The target was a surface-adhesin E family protein from Acinetobacter.

Target sequence: MNFKNVLILSICGLISTNSFSESNWELIGKNEVGVYYEIKPDSISSINQSYPRATHKAWIKSVVVEDKIQDGLAVGDYNLSLMYFDCENNTLGVKSSTNYVKQKNGTVKNILLTSYLSSMFDVIPGSIGNVVYDRVCN

Starting nanobody, numbered sequentially along the chain: EVQLVESGGGLVQAGGSLRLFCAASGFTFSLYSMAWLRQAPGKRREWVALINSGGKTYYADSVKDRFTISRDNAKNTVSLQMNSLKPEDTAIYFCARFDGFKFTLWGQGTQVTVSS

Co-folded model of the target and the binder:
Amino acid sequence: MNFKNVLILSICGLISTNSFSESNWELIGKNEVGVYYEIKPDSISSINQSYPRATHKAWIKSVVVEDKIQDGLAVGDYNLSLMYFDCENNTLGVKSSTNYVKQKNGTVKNILLTSYLSSMFDVIPGSIGNVVYDRVCN
Amino acid sequence: EVQLVESGGGLVQAGGSLRLFCAASGFTFSLYSMAWLRQAPGKRREWVALINSGGKTYYADSVKDRFTISRDNAKNTVSLQMNSLKPEDTAIYFCARFDGFKFTLWGQGTQVTVSS
């Protein structure tokens, strides 16, 4: 291959953004108790679910960055939630949610909070959920 | 140890009033948004009122101007004043903690029944 052909292929390969899509979390906001919320943009996808109705899903990560409360979570502990959205009816819900809590021995304990979508809720205006909904649906 | 306990539910005639109470323990109550939700038989659970840590309130359209949410940070309580009650308000009412994105802690619920 001559140098021009390698450059063209390398430019396309270098801009494939594989590292960008594999590990990127986009900051959405911080709540009142020192938890950051992030969305994984490459996890946003369309779905066709009827009961309960949902049109989109996305992974949301929350990370404790300030230990303002005594609820068993410390700085660096995080949650991963698979969220469902109905972009036609302005609702969202939790499909699954797991806490990841660092233990004294250095291991991470996984605490399953839910693995079942029980309800979709109307988006609460001005909330982090509103920002996430707009990011997924708009 | 982290818990929400509701009280104040009961049977009331249409047009009447009830006040629900929720006692919180085991977390820094003043930093969280708090909400009341309800679930009627055969229906999905829906939020009806929310109060943020700064005291700003939000209401579902179906209860606006009839229900008033309030909080007492010194007592770690949130309450719901329900006026002009209708049979459609019959439900189990839940107190919940809201983190700005999702409901993270739930009470056991208290039954409200509005008879015609």

All structures and binding outcomes were computed predictions, and none was checked by experiment.

The first mutant combined Leu31His in CDR1, Asn52Tyr in CDR2 and Gly100Ser in CDR3. In the starting baseline, Leu31 lay against target Val33 and Lys68, Asn52 grazed target Glu32, and Gly100 made backbone-to-backbone hydrogen bonds with target helix residues Ile128 and Gly129. Predicted affinity turned out about unchanged, and the mutations were not kept. Ser100 hydrogen-bonded to target Tyr37, and Tyr52 to the target backbone from Pro125 to Ser127. However, His31 lost target Lys68 and binder Asp99 lost its bond to target Asn31, so gains and losses may have cancelled.

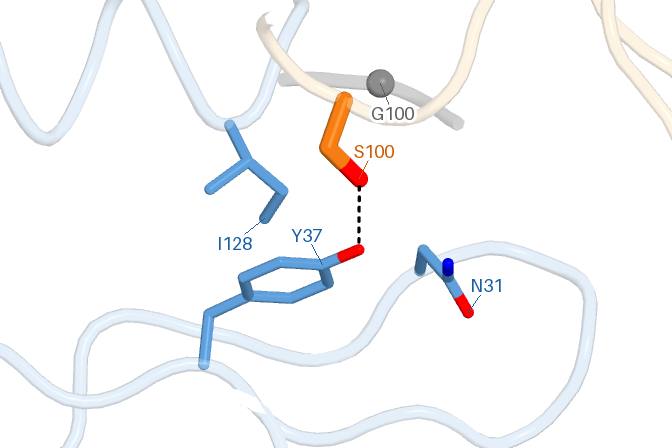
Gly100Ser is shown with the old residue in gray, the new in orange, and target Asn31, Tyr37 and Ile128 in blue. In every panel, a dashed line is a polar contact in that particular model; the text goes by what most predictions agree on, which may be fewer bonds.

Leu31Val and Tyr32Trp were made together with Gly100Leu. Both original CDR1 residues touched target Val33, while the glycine sat against the target helix. Introducing these mutations sharply lowered predicted affinity. The binder could not be placed reliably, leaving no new contacts to inspect and no way to apportion the loss from this mutant alone.

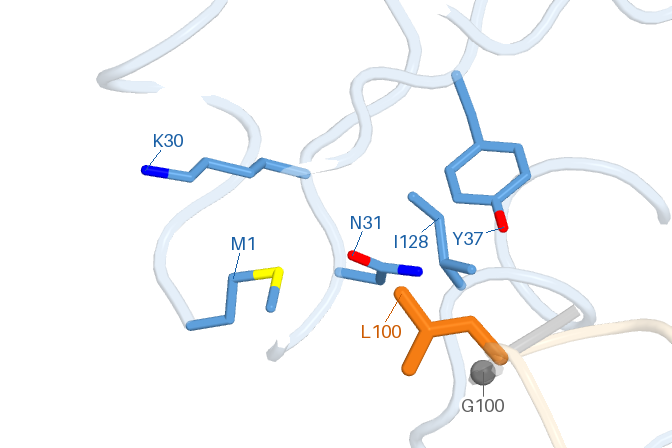
Gly100Leu is shown with target Met1, Lys30, Asn31, Tyr37 and Ile128.

Gly100Leu was then made alone, at the residue bonded to the backbone of target Ile128 and Gly129. With this mutation, the binder was predicted to grip the target far more loosely than the baseline did. No dependable complex emerged. Leucine was therefore enough to cause the loss, probably because its branched side chain did not fit where the two backbones met.

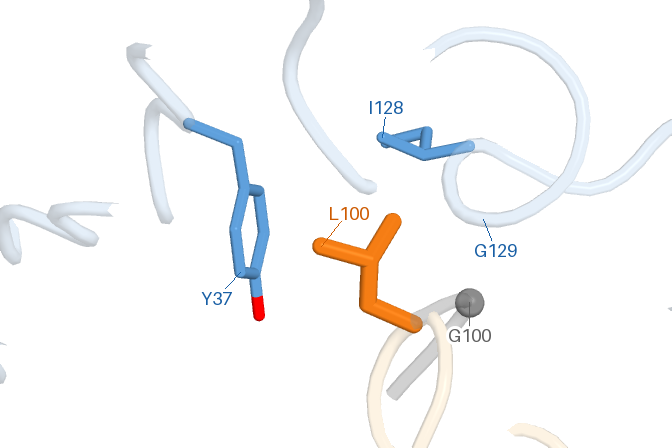
Gly100Leu is shown beside target Tyr37, Ile128 and Gly129.

The next mutant carried Ser33Tyr in CDR1, Ser53Ala in CDR2 and Phe103Leu in CDR3. Ser33 brushed target Glu32, Ser53 hydrogen-bonded to it, and Phe103 rested on target Phe121. The combination was expected to weaken binding greatly, and its binding geometry was uncertain. Crowding by tyrosine, loss of the serine's hydrogen bond or loss of the ring-to-ring contact could each have contributed.

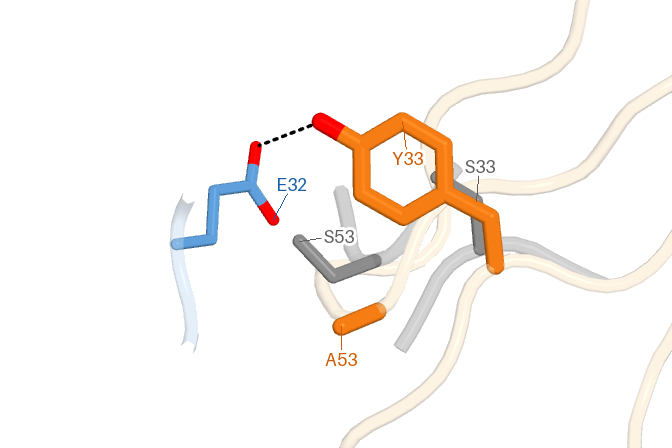
Ser53Ala and Ser33Tyr are shown with target Glu32.

Gly100Phe put an aromatic ring on the CDR3 residue whose backbone met target Ile128 and Gly129. Predicted binding went down steeply, and the model settled on no convincing arrangement. As with leucine, the likely cause was too much bulk beside the target helix, where the first mutant had accommodated a small serine.

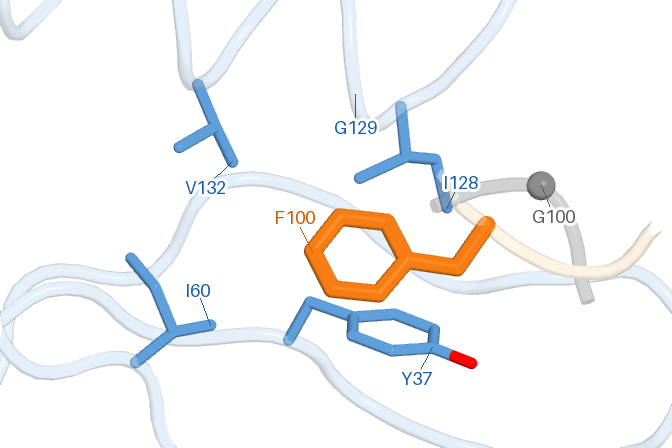
Gly100Phe is shown with target Tyr37, Ile60, Ile128, Gly129 and Val132.

Tyr58His in CDR2 was combined with Phe98Leu and Gly100Leu in CDR3. Tyr58 skimmed target Pro125, Phe98 lay on target Ile124 and Ser127, and Gly100 bonded to the adjoining helix. Modeling suggested that the binder lost much of its affinity, with no trustworthy placement. Gly100Leu had done that alone, so little could be learned about the other two mutations.

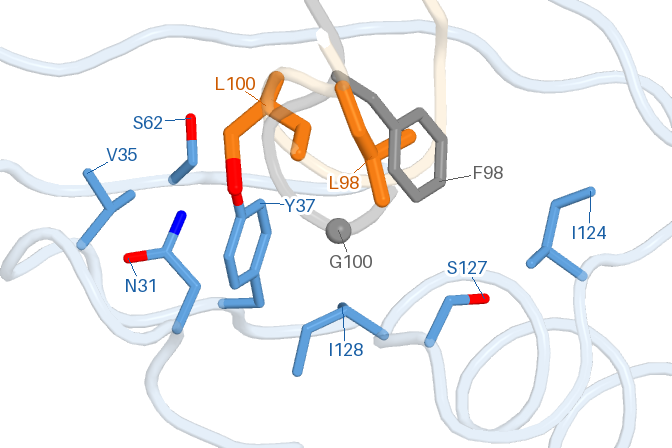
Gly100Leu and Phe98Leu are shown with target Asn31, Tyr37, Ile124, Ser127 and Ile128.

Gly26Arg and Thr28Tyr changed CDR1 residues that only just reached target Gln70, while Phe98Ile changed the ring lying on target Ile124 and Ser127. Computed affinity following these mutations turned out far lower. The complex was too uncertain to interpret. Isoleucine may have covered the target loop less well than a flat ring, but the larger CDR1 side chains could also have been responsible.

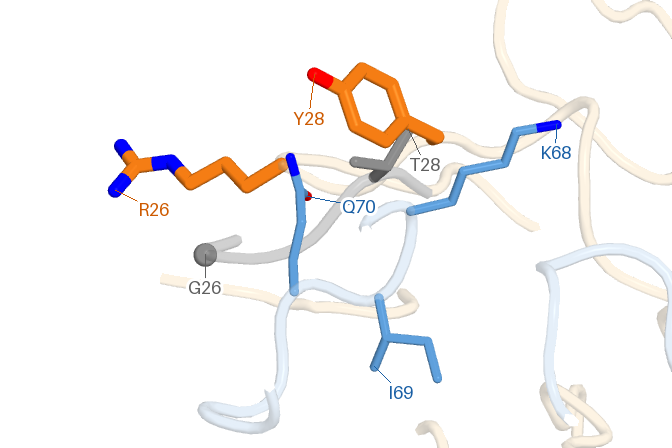
Thr28Tyr and Gly26Arg are shown with target Lys68, Ile69 and Gln70.

Asp99Arg, Phe101Tyr and Lys102Glu all fell within CDR3. Asp99 hydrogen-bonded to target Tyr37 and, through its backbone, Asn31. Phe101 sat among target Tyr37, Ile60, Met83, Ile128, Gly129 and Val132, and Lys102 touched target Val94. Introducing the three raised predicted affinity, and this mutant became the baseline. Arg99 formed a salt bridge with target Asp71, Tyr101 traded the helix contacts for target Ser81 and Val94, and Glu102 still touched Val94. The new charge pair was a plausible source of the gain, although no mutation was tested separately.

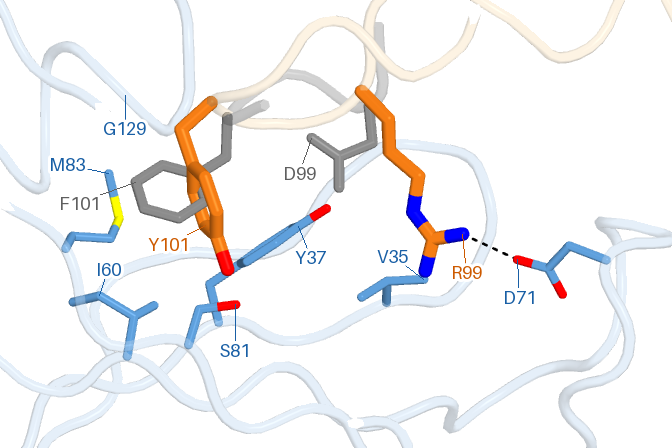
Phe101Tyr and Asp99Arg are shown with target Tyr37, Ile60, Asp71, Ser81 and Met83.

On that baseline, Leu50Ser and Asn52Val in CDR2 accompanied Tyr101Leu. Leu50 contacted target Ile124, Asn52 lay at the edge of target Glu32, and Tyr101 covered target Tyr37, Ile60, Ser81, Met83 and Val94. Once these mutations were made, the modeled grip was far looser than the baseline's. No reliable contacts could be read. Losing nonpolar surface at position 50 or the ring at 101 may have loosened the hydrophobic packing.

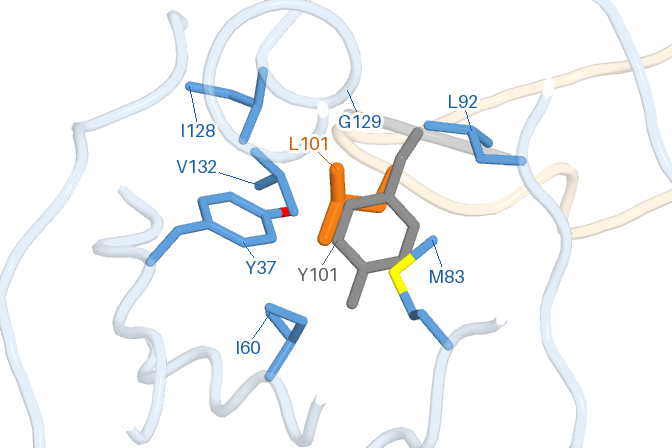
Tyr101Leu is shown with target Tyr37, Ile60, Met83, Leu92 and Val132.

Another mutant joined Leu50Ile, Ser53Arg and Tyr101Ser. Leu50 leaned on target Ile124, Ser53 bonded to target Glu32 through both backbone and side chain, and Tyr101 occupied the patch around target Ile60 and Met83. These mutations were expected to weaken binding severely, and no credible bound structure was obtained. Serine was probably too small and polar for that patch, though the CDR2 changes could not be excluded as causes.

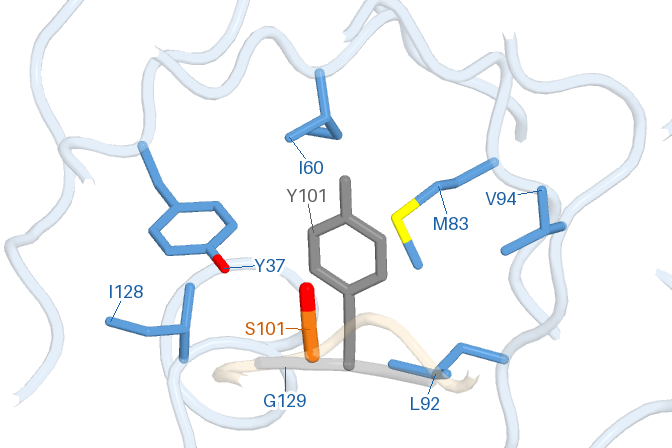
Tyr101Ser is shown with target Tyr37, Ile60, Met83, Leu92 and Val94.

Arg99Leu, Tyr101Phe and Glu102Leu made CDR3 less polar. Arg99 had paired with target Asp71, Tyr101 lay on the target's hydrophobic patch, and Glu102 touched target Val94. Predicted binding went down, and the baseline stood. Leu99 met target Val33, while Phe101 and Leu102 kept their predecessors' partners. The salt bridge disappeared, as did the backbone bond between binder Gly100 and target Gly129, which may have left the loop less well anchored.

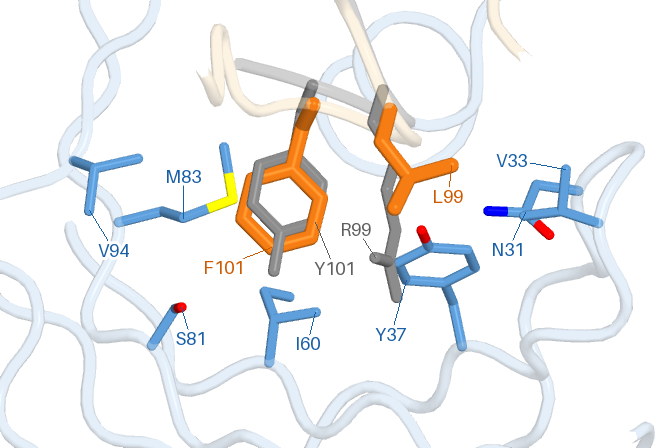
Tyr101Phe and Arg99Leu are shown with target Val33, Tyr37, Ile60, Met83 and Val94.

Gly100Ser was next made alone. In this baseline, the glycine shared a backbone hydrogen bond with target Gly129. Modeling suggested that the binder gained affinity, and the mutation was carried forward. Ser100 kept that bond, added hydrogen bonds to target Asn31, Tyr37 and Ser127, and nestled against Tyr37 and Ile128. Binder Tyr101 also reached the target helix. Serine appeared small enough to fit while offering a hydroxyl to nearby polar groups. In the first mutant, the accompanying mutations or the different CDR3 may have hidden this benefit.

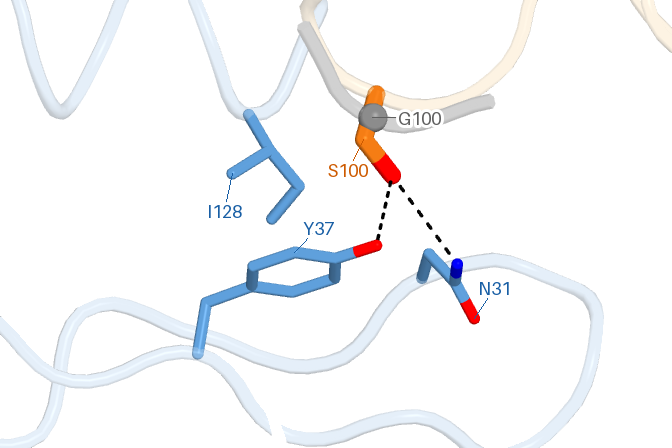
Gly100Ser is shown beside target Asn31, Tyr37 and Ile128.

Tyr101His exchanged the ring that now contacted target Tyr37, Ile60, Met83, Val94, Ile128 and Gly129. Predicted affinity after the mutation turned out much lower, and the binder had no well-defined position. Because histidine is also aromatic, this single change suggested that the site needed a larger, more hydrophobic ring.

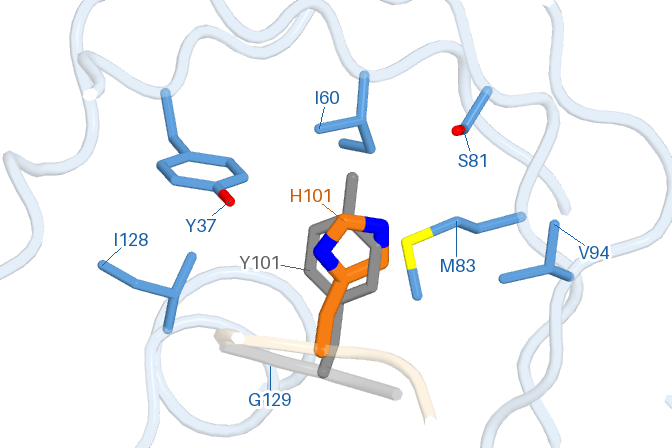
Tyr101His is shown with target Tyr37, Ile60, Met83, Val94 and Ile128.

Phe103Leu, previously part of a triple mutant, was tested by itself. Phe103 lay against target Phe121 and Ile124. Introducing leucine greatly lowered computed affinity and left the docking unresolved. Hydrophobic character alone seemed insufficient here, perhaps because leucine lacked the reach and flat face to meet the target's ring.

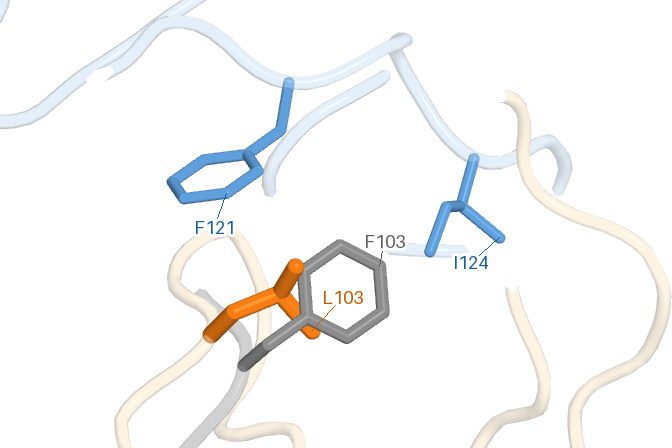
Phe103Leu is shown with target Phe121 and Ile124.

Arg99Leu and Tyr101Phe were then combined with Phe103Tyr. In the baseline, Arg99 paired with target Asp71, Tyr101 spanned the target's hydrophobic patch and helix, and Phe103 touched target Phe121 and Ile124. Once mutated, the binder was predicted to grip more tightly than the baseline did, and all three changes were kept. Leu99 lay against target Glu32 and Val33, Phe101 left the helix but reached target Leu92, and Tyr103 retained target Phe121. The same mutations at 99 and 101 had fared worse alongside Gly100, Leu102 and Phe103, so the surrounding residues evidently mattered. Ser100 may have steadied the loop, but the contacts did not establish the source of the gain.

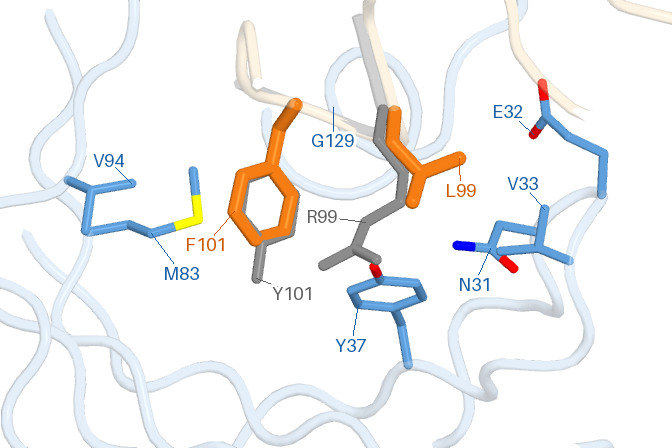
Tyr101Phe and Arg99Leu are shown with target Glu32, Val33, Tyr37, Met83 and Val94.

This mutant was the best overall, with predicted binding far better than at the start. Its net mutations were Asp99Leu, Gly100Ser, Lys102Glu and Phe103Tyr, as position 101 had returned to phenylalanine.

Final sequence: EVQLVESGGGLVQAGGSLRLFCAASGFTFSLYSMAWLRQAPGKRREWVALINSGGKTYYADSVKDRFTISRDNAKNTVSLQMNSLKPEDTAIYFCARFLSFEYTLWGQGTQVTVSS

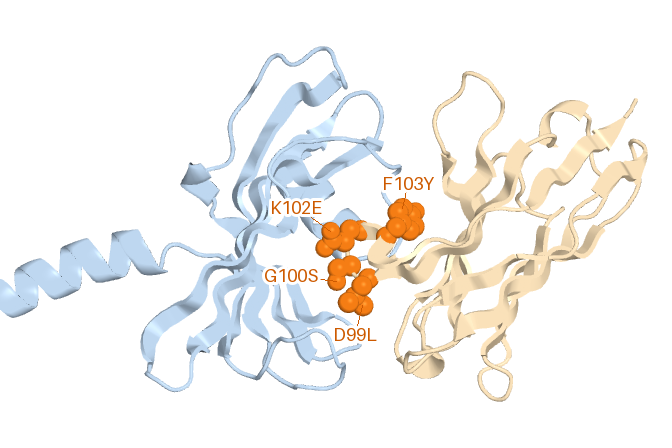
The whole final complex is shown with the target in pale blue, the binder in pale orange, and side chains that differ from the start as orange spheres.

Taken together, the predictions favored an interface carried by CDR3. At binder position 100 they preferred serine, which bonded to target Asn31 and Tyr37 while its backbone held Gly129. Position 101 needed phenylalanine or tyrosine against target Tyr37, Ile60, Met83 and Val94, and position 103 needed one of the same rings against target Phe121. Position 99 was more flexible: improved mutants carried either arginine paired with target Asp71 or leucine against target Val33. The contribution of binder Glu102 was never isolated.

Around this core, the best model retained binder Trp47, Leu50, Tyr58 and Phe98 on the target loop from Ile124 to Ser127, with framework Arg44 paired to target Asp122 and binder Trp106 on target Phe121. The predictions most clearly disfavored bulky leucine or phenylalanine at 100, histidine at 101 and leucine at 103. They also argued against giving up the ring at 98 or 101, although that evidence came only from combined mutations.